# Recognition of a HEPN domain surface by a nanobody

A surface that mixes hydrophobic and charged side chains makes two demands on a binder: it must exclude water from the former while leaving the latter paired or solvated. The SAV-6107-like HEPN domain-containing protein from Nocardiaceae posed this problem at a largely helical site, where methionine and aromatic rings lay beside arginines and carboxylates. All structures and binding outcomes described here were computed, and none was measured experimentally.

Target sequence: MQAAGERDPRERFRTAYLAALRGAGAVIALTGADNAPRARSRNAWVLMQGAAPEFTMWADYFSSRSELRAALEAGLDRDVDDDEADEFSSRVGAFLHDVEDLLSASARLRPAPGWTGGLTG

Starting nanobody (VHH), numbered sequentially along the chain: EVQLQASGGGLVQPGGSLRLSCAASGITSSIFATSWYRQAPGKQREVVATIRFLGATEYQDSVEGRFTISRDMAKNTVYLQMNSLKPEDTAVYFCNAETLGRRGSDYWGQGTQVTVSS

Folding the sequences together gives this model.
């Protein structure tokens, strides 16, 4: 995670959010939900919640931060201080820990041959 | 807002057992992790065990195999079963809840004293 090394709290928030998106991607890939022909959304949190309902609390939390992320990506001058960036980074760390646990449990139950979804290891 | 009530400390001989309880009330649905910390006289507070919302547990090396963190979701209570207690486990034990609520959302219970002495 690179968020803690940035001096600008807005950039630290943005970097942490990208790390969270990568974690969501791993959850989605594990179940093959990103390959579903009926998927109507490319929203990572919606896809993650669908793929792993036990992650609903995290999906809701990160969804609530989407508006701030979008404002920062658009270059809007939003007020993010050091405490908010640190708190968010810490919560992303906790989320990624839960993702690691999910991936480790699934590795022990490796899917049958023919599945091409993203267990990496 | 979350309130934590820690209990179960006491005086016990080496090799003995205690069970600590951390009962949570208030808006407990936002808790993503609950931990037990301890602080011995003159030392910094240190994490002993953590249980995450999804059930995963993690232990300090010095207590792994002797301590077990668990929870009763219906009672909003997290337990620390401490077996094979040693004098070096003597400390004030605190429970902590991390929440996804408002900023500054770590909540601490009051300490409960554990003393292991012959």
């Amino acid at each position: 995670m690179q968020a803690a090394g940035e001096r600008d709290p807005r950039e630290r928030f943005r970097t942490a959010y990208l790390a969270a998106l990568r974690g969501a991607g791993a959850v989605i890939a594990l179940t093959g939900a990103d390959n579903a022909p009926r998927a109507r959304s490319r929203n990572a949190w919606v896809l993650m919640q669908g793929a792993a309902p036990e992650f609903t609390m995290w999906a809701d939390y990160f969804s609530s931060r989407s508006e701030l992320r979008a404002a920062l990506e658009a270059g809007l001058d939003r007020d993010v201080d050091d405490d908010e960036a640190d708190e968010f980074s810490s919560r992303v760390g906790a989320f990624l820990h839960d993702v690691e646990d999910l991936l480790s449990a699934s590795a022990r139950l490796r899917p049958a041959p023919g599945w091409t979804g993203g267990l990496t290891g | 807002e979350v309130q934590l009530q820690a209990s179960g400390g006491g005086l016990v001989q080496p090799g003995g057992s205690l069970r600590l309880s951390c009962a949570a009330s208030g808006i407990t649905s936002s808790i993503f992790a609950t931990s037990w910390y301890r602080q011995a006289p003159g030392k910094q507070r240190e994490v002993v065990a953590t249980i995450r919302f999804l059930g995963a547990t993690e232990y300090q090396d010095s207590v792994e195999g002797r301590f077990t963190i668990s929870r009763d979701m219906a009672k909003n209570t997290v337990y620390l079963q401490m077996n094979s207690l040693k004098p070096e486990d003597t400390a004030v034990y605190f429970c902590n809840a991390e929440t996804l609520g408002r900023r500054g959302s770590d909540y601490w219970g009051q300490g409960t004293q554990v003393t292991v002495s012959s």

In the starting model, binder Phe32 in CDR1 lay against target Met57, Trp58, Arg91 and Ala94. From CDR2, Arg52 paired with target Asp98, while Phe53 and Leu54 added packing. CDR3 set Leu100 among target Met57, Trp58, Tyr61 and Arg91, and offered backbone hydrogen bonds to target Glu87 and Arg91. This design was the first reference, meaning the best design so far, to which each round's script-chosen edits were applied.

## Round 1: p.Ser30Glu, p.Arg103Gly and p.Ser105Glu

Introduced into the reference, p.Ser30Glu, p.Arg103Gly and p.Ser105Glu produced a loss in predicted binding. Binder Arg103 had formed a salt bridge with target Asp81, whereas both serines had only grazed the surface. Added negative charge may have been unwelcome near the target's carboxylates, but the variant could not be placed reliably, and the edits were dropped.

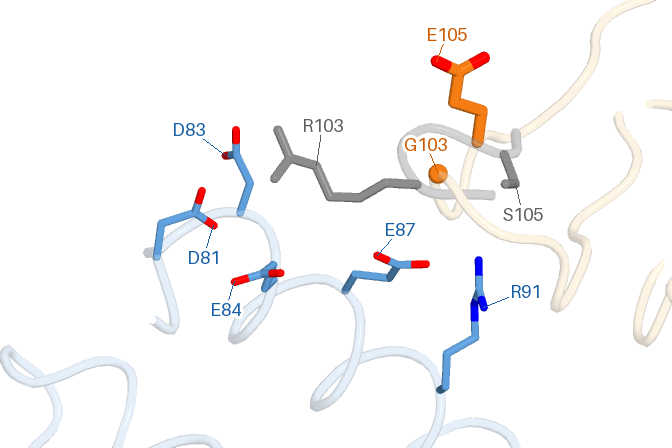
The p.Arg103Gly and p.Ser105Glu edits near target Asp81, Glu87 and Arg91, with old side chains in gray, new ones in orange and target residues in blue. The close-ups each come from a single predicted structure, whose polar contacts are dashed; the text follows the consensus of the predictions, so the two can differ.

## Round 2: p.Gly104Val and p.Ser105Glu

The modelled grip of the p.Gly104Val and p.Ser105Glu variant loosened greatly, and the reference stood. The backbone of binder Gly104 had hydrogen-bonded to target Glu87, which binder Ser105 also brushed. Repulsion between that acid and the new glutamate was plausible, although no dependable pose emerged to support the idea.

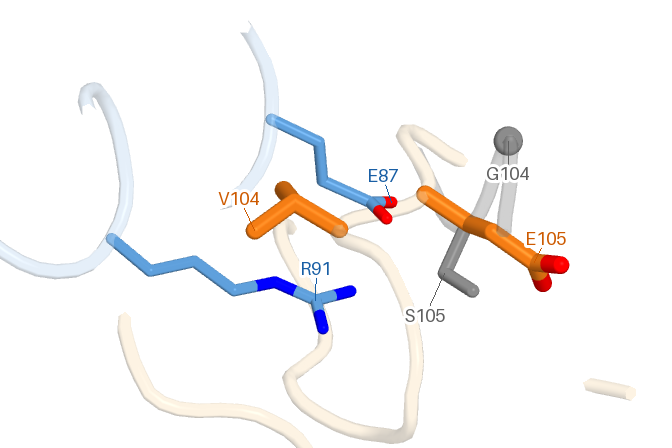
The p.Gly104Val and p.Ser105Glu edits laid onto the earlier pose, beside target Glu87 and Arg91.

## Round 3: p.Leu54Thr, p.Arg102Tyr and p.Ser105Asp

The variant carrying p.Leu54Thr, p.Arg102Tyr and p.Ser105Asp was predicted to bind far less strongly than the reference and was set aside. Binder Leu54 had rested against target Glu54, Phe55 and Asp98, while the other edited residues made only glancing contact. The pose became uncertain, perhaps because threonine offered less nonpolar surface or because an acid again approached target Glu87.

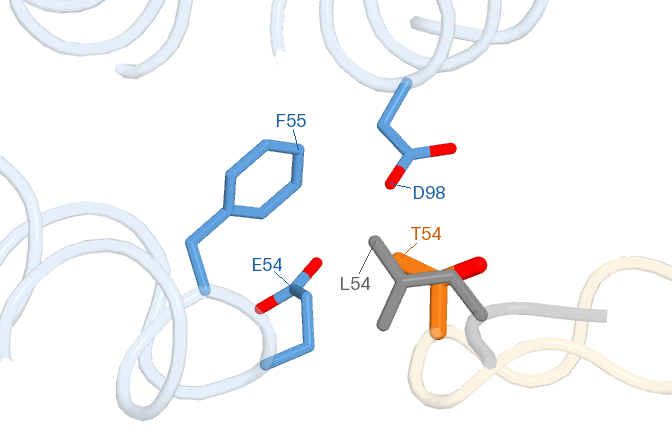
The p.Leu54Thr edit with target Glu54, Phe55 and Asp98.

## Round 4: p.Phe32Tyr and p.Leu100Tyr

Together, p.Phe32Tyr and p.Leu100Tyr produced a large loss in computed binding and were not retained. Both original binder residues had shared the hydrophobic patch around target Met57 and Trp58. Tyrosines there would have needed extra room and partners for their hydroxyls, which may explain why no convincing complex formed.

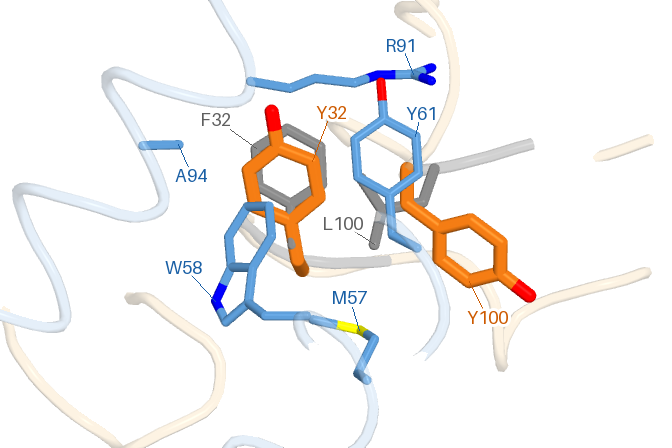
The p.Phe32Tyr and p.Leu100Tyr edits laid onto the earlier pose, among target Met57, Trp58, Tyr61 and Arg91.

## Round 5: p.Thr99Glu and p.Arg103Asn

With p.Thr99Glu and p.Arg103Asn, the predicted grip loosened sharply, leaving the reference unchanged. Asparagine could not preserve the salt bridge from binder Arg103 to target Asp81. Binder Thr99, however, had bonded to target Arg91 through its backbone, as glutamate could also do in principle. Without a reliable new pose, the contacts did not settle the cause.

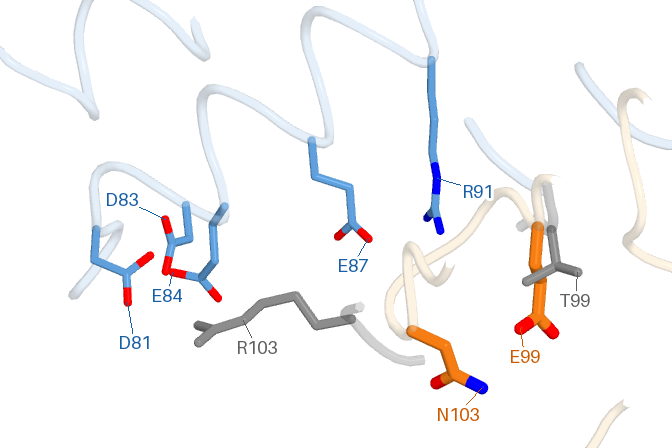
The p.Thr99Glu and p.Arg103Asn edits laid onto the earlier pose, near target Asp81, Glu87 and Arg91.

## Round 6: p.Arg52Ser, p.Ala56Asn and p.Arg103Asn

The p.Arg52Ser, p.Ala56Asn and p.Arg103Asn variant was computed to bind far more weakly than the reference and was discarded. Binder Arg52 had paired with target Asp98, hydrogen-bonded to the backbone of target Ala94 and lain against target His97. Serine was probably too short to replace it. The variant's placement was unresolved, however, and the other edits also affected a light contact with target Asp101 and the bridge to target Asp81.

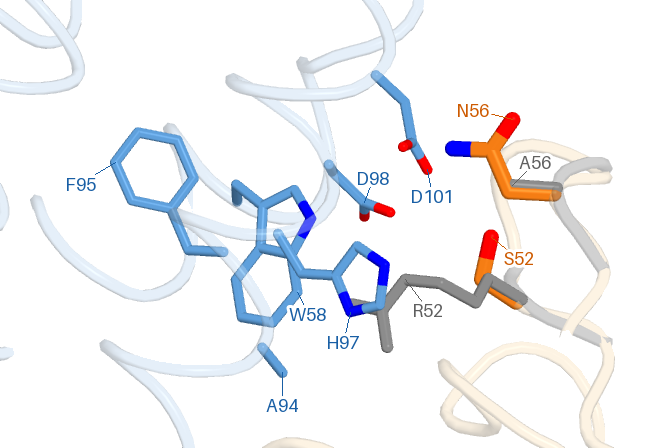
The p.Arg52Ser and p.Ala56Asn edits laid onto the earlier pose, with target Ala94, His97, Asp98 and Asp101.

## Round 7: p.Leu54Ser and p.Leu100Lys

Introducing p.Leu54Ser and p.Leu100Lys produced a steep loss in predicted binding, so neither was kept. Binder Leu54 had packed against target Phe55, and binder Leu100 against target Trp58 and Tyr61. No trustworthy pose remained. Serine presumably gave up packing, while lysine brought a charge that would be costly to remove from water.

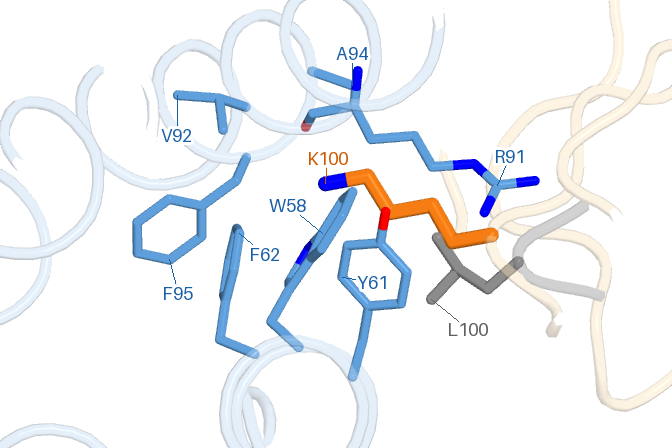
The p.Leu100Lys edit laid onto the earlier pose, near target Trp58, Tyr61, Arg91 and Phe95.

## Round 8: p.Phe32Met and p.Arg103Tyr

The computed grip of the p.Phe32Met and p.Arg103Tyr variant loosened markedly, and the starting design remained the reference. A flexible chain replaced the binder's flat ring against target Met57 and Trp58, and the charge facing target Asp81 disappeared. Hydrophobicity alone may not have sufficed at binder position 32, but the pose was uncertain and the effects were inseparable.

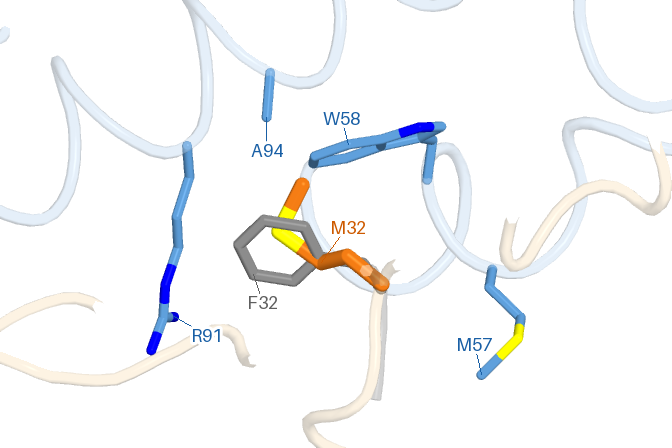
The p.Phe32Met edit with target Met57, Trp58, Arg91 and Ala94.

## Round 9: p.Ser30Glu, p.Phe53His and p.Gly104Val

The variant with p.Ser30Glu, p.Phe53His and p.Gly104Val was predicted to bind more strongly than the reference and replaced it. Binder Glu30 still grazed target Met57, and binder His53 preserved ring packing on that methionine. Binder Val104 gave up the backbone bond to target Glu87 and lightly touched target Tyr61, Arg65 and Arg91.

The pose also shifted. Binder Glu98 gained a salt bridge to target Arg91, binder Thr99 lost its bond to that arginine, and binder Phe32 withdrew from target Arg91 and Ala94. No single edit could be credited. Still, p.Ser30Glu and p.Gly104Val had each previously lost alongside p.Ser105Glu, which cast suspicion on that shared edit.

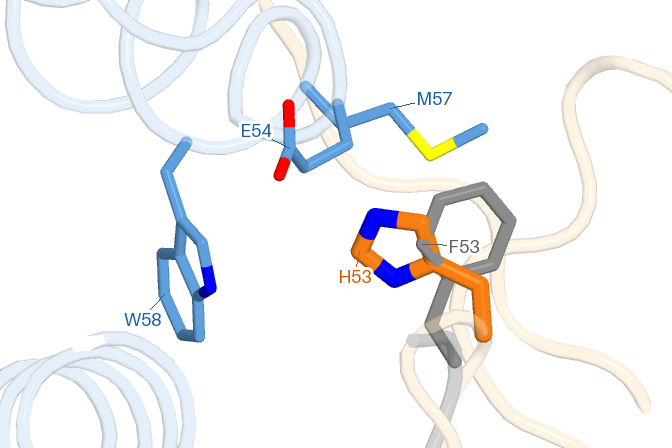
The p.Phe53His edit with target Glu54, Met57 and Trp58.

## Round 10: p.Gly101Lys

Introduced alone into the new reference, p.Gly101Lys produced a gain in predicted binding and was carried forward. Binder Gly101 had skimmed target Tyr61, Ser64 and Arg65, yet lysine made no persistent contact, so the contacts did not explain the gain. A less flexible loop or a better charge balance with this acidic site were both possibilities.

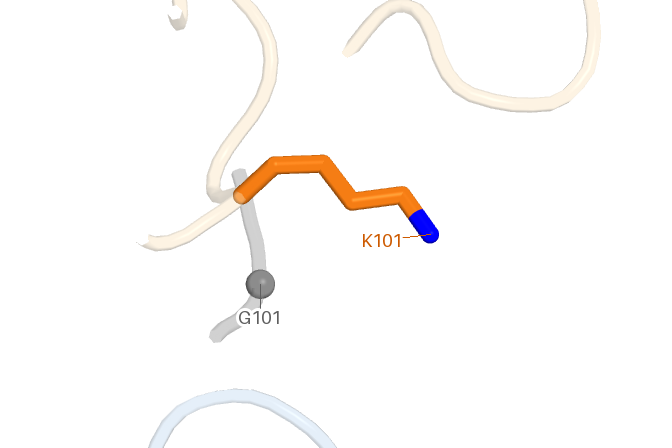
The p.Gly101Lys edit, with the old binder laid onto the new pose and no target residue close enough to draw.

## Round 11: p.Ile31Leu and p.Arg52Glu

The modelled grip of the p.Ile31Leu and p.Arg52Glu variant loosened severely, and the pair was dropped. Binder Ile31 had scarcely met target Met57, whereas binder Arg52 had held target Ala94 and Asp98. Reversing the charge opposite that aspartate seemed the likelier cause, although no credible pose was available to inspect.

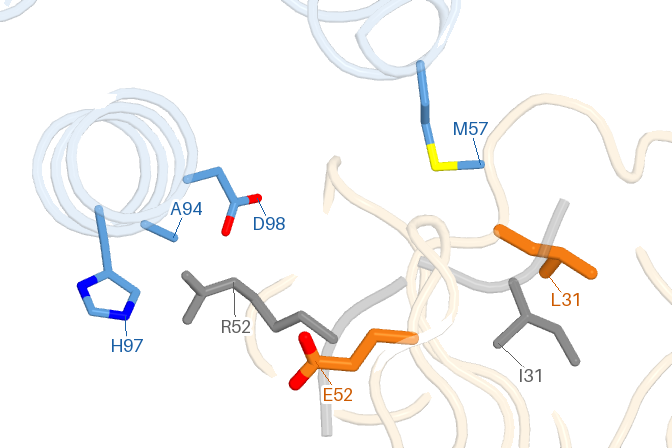
The p.Arg52Glu and p.Ile31Leu edits with target Met57, Ala94, His97 and Asp98.

## Round 12: p.Leu54Trp and p.Leu100Ile

The p.Leu54Trp and p.Leu100Ile variant was predicted to bind far less strongly than the reference, which stayed in place. Its position on the target was ill defined. Tryptophan may have been too bulky for the space binder Leu54 had occupied beside target Glu54, Phe55 and Asp98. Isoleucine was the milder change, preserving size and hydrophobicity near target Trp58 and Tyr61.

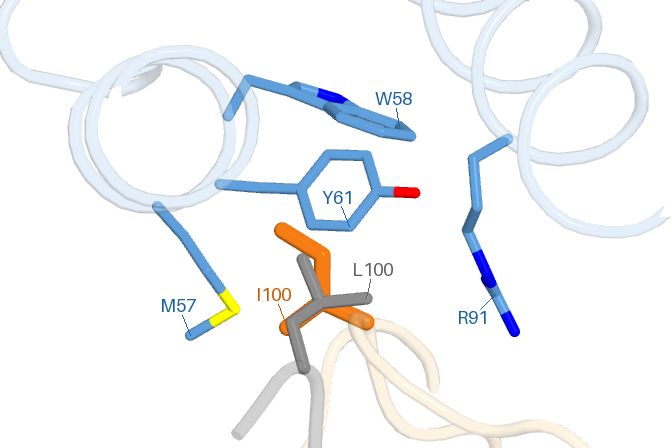
The p.Leu100Ile edit with target Met57, Trp58, Tyr61 and Arg91.

## Round 13: p.Leu54Arg and p.Ala56Leu

Applied to the reference, p.Leu54Arg and p.Ala56Leu produced a large loss in computed binding and were discarded. Arginine might have paired with target Glu54 or Asp98, but no settled pose appeared. Leucine's compact fit may have mattered more than complementary charge. Alternatively, enlarging binder Ala56 may have crowded target His97, Asp98 and Asp101, which it had only brushed.

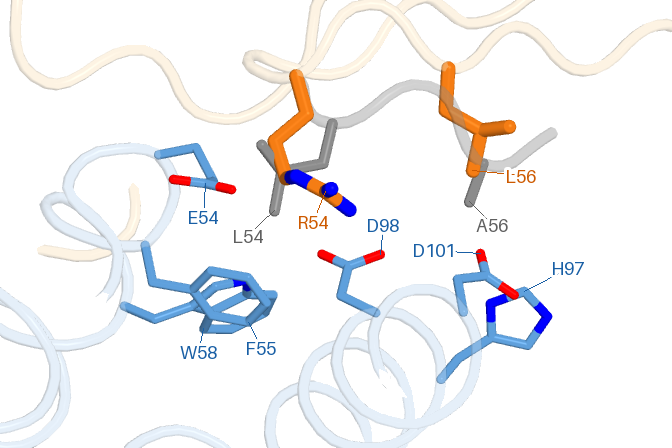
The p.Leu54Arg and p.Ala56Leu edits with target Glu54, Phe55, His97, Asp98 and Asp101.

## Round 14: p.Phe32His and p.Leu100Pro

With p.Phe32His and p.Leu100Pro, the predicted grip loosened greatly, and the reference was retained. Both original binder side chains had covered target Met57 and Trp58. The variant could not be positioned with confidence. Histidine's polarity probably suited that patch poorly, and proline may have distorted the CDR3 backbone.

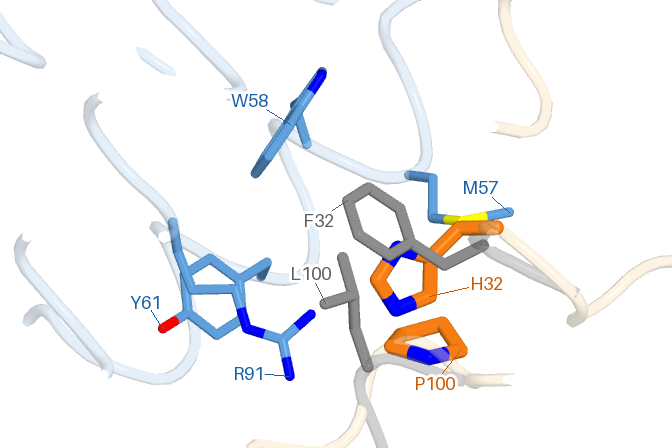
The p.Phe32His and p.Leu100Pro edits laid onto the earlier pose, with target Met57, Trp58, Tyr61 and Arg91.

## Round 15: p.Leu100Ile and p.Arg103Gly

The p.Leu100Ile and p.Arg103Gly variant was computed to bind more strongly and became the reference. Binder Ile100 kept the packing against target Met57, Trp58 and Tyr61, and now met target Arg91 through a backbone hydrogen bond. Binder Arg103 had by then lacked a steady partner, whereas the glycine backbone bonded to target Glu87.

Elsewhere, binder Phe32 regained target Ala94, and binder Arg52 moved its packing from target Ala94 to His97. Target Arg91 lost its salt bridge with binder Glu98 but recovered its bond to binder Thr99. The pair seemed to reseat the CDR3 backbone, and the tolerance of isoleucine here pointed toward tryptophan as the problem in round 12.

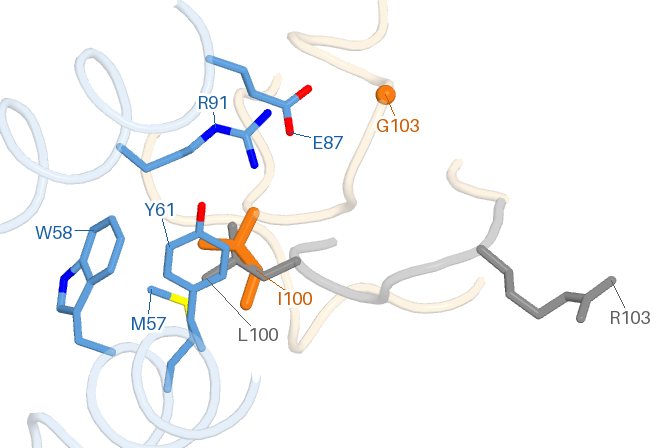
The p.Leu100Ile and p.Arg103Gly edits with target Met57, Trp58, Tyr61, Glu87 and Arg91.

## Round 16: p.Lys101Gln

Introduced into the reference, p.Lys101Gln produced essentially no net change in predicted binding, and lysine stayed. Binder Lys101 had by now acquired a backbone hydrogen bond to target Arg91, which glutamine preserved. The positive charge therefore appeared dispensable in this setting, as might be expected for a main-chain contact.

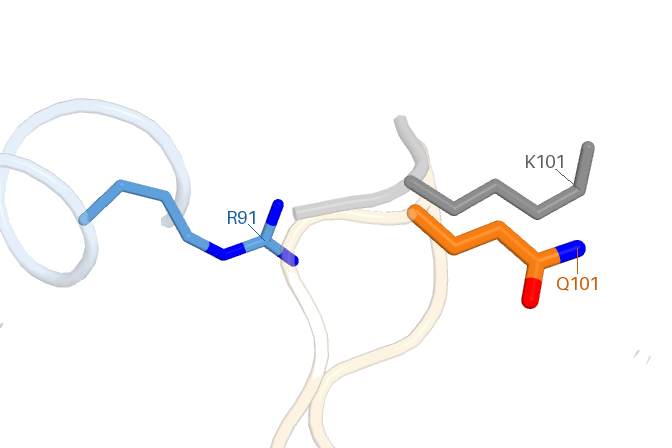
The p.Lys101Gln edit beside target Arg91.

## Round 17: p.Thr99Ser and p.Gly103Asn

The modelled grip of the p.Thr99Ser and p.Gly103Asn variant loosened, and neither edit was kept. The edited residues retained their backbone bonds to target Arg91 and Glu87, respectively. Binder Phe32 gained packing against target Arg91, but binder Val104 lost its backbone bond to that residue. Removing threonine's branch or glycine's conformational freedom may have altered the loop's shape.

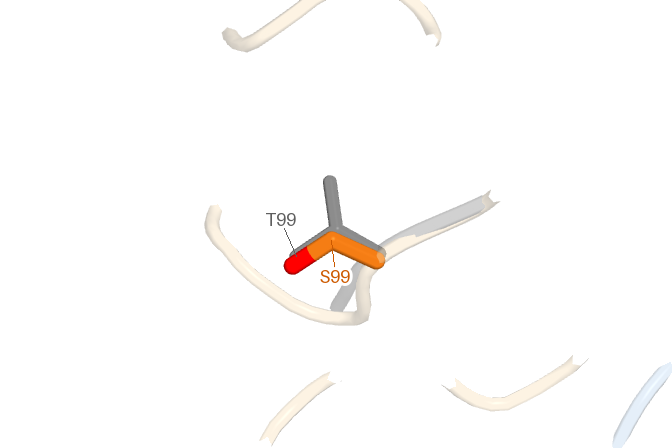
The p.Thr99Ser edit, with no target residue close enough to draw.

## The resulting design

The best design was the round 15 variant, whose predicted binding far exceeded that of the start, although its modelled interface was only moderately certain. It carried p.Ser30Glu, p.Phe53His, p.Leu100Ile, p.Gly101Lys, p.Arg103Gly and p.Gly104Val.

Final sequence: EVQLQASGGGLVQPGGSLRLSCAASGITSEIFATSWYRQAPGKQREVVATIRHLGATEYQDSVEGRFTISRDMAKNTVYLQMNSLKPEDTAVYFCNAETIKRGVSDYWGQGTQVTVSS

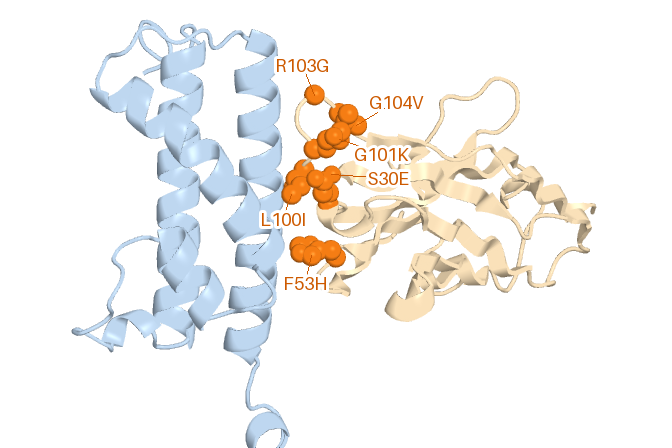
The whole final complex, with the target in pale blue, the binder in pale orange and side chains that differ from the start as orange spheres.

## What the target asked of a binder

The predictions favored closely fitted nonpolar side chains over target Met57 and Trp58: phenylalanine at binder position 32 and leucine or isoleucine at 100, flanked by a phenylalanine or histidine ring at 53. They also favored binder Leu54 against target Phe55, and the long, cationic binder Arg52 opposite target Asp98. In the final model, binder Arg52 and Glu58 both hydrogen-bonded to target His97.

In CDR3, the favored arrangement relied largely on the backbone. Binder residues 99, 100, 101 and 104 bonded to target Arg91, and binder Gly103 to target Glu87, with lysine and glutamine serving about equally at binder position 101. Binder Arg102 added a salt bridge to target Glu84, despite lying against the like-charged target Arg65.

The predictions disfavored variants that replaced binder Phe32, Arg52 or Leu54, put tyrosine, lysine or proline at 100, or placed an acid at 105. Those edits always came with others, so each warning remained an inference. Overall, the models favored preserving the hydrophobic packing and the arginine anchor while allowing CDR3 to present its backbone to the target's charged side chains.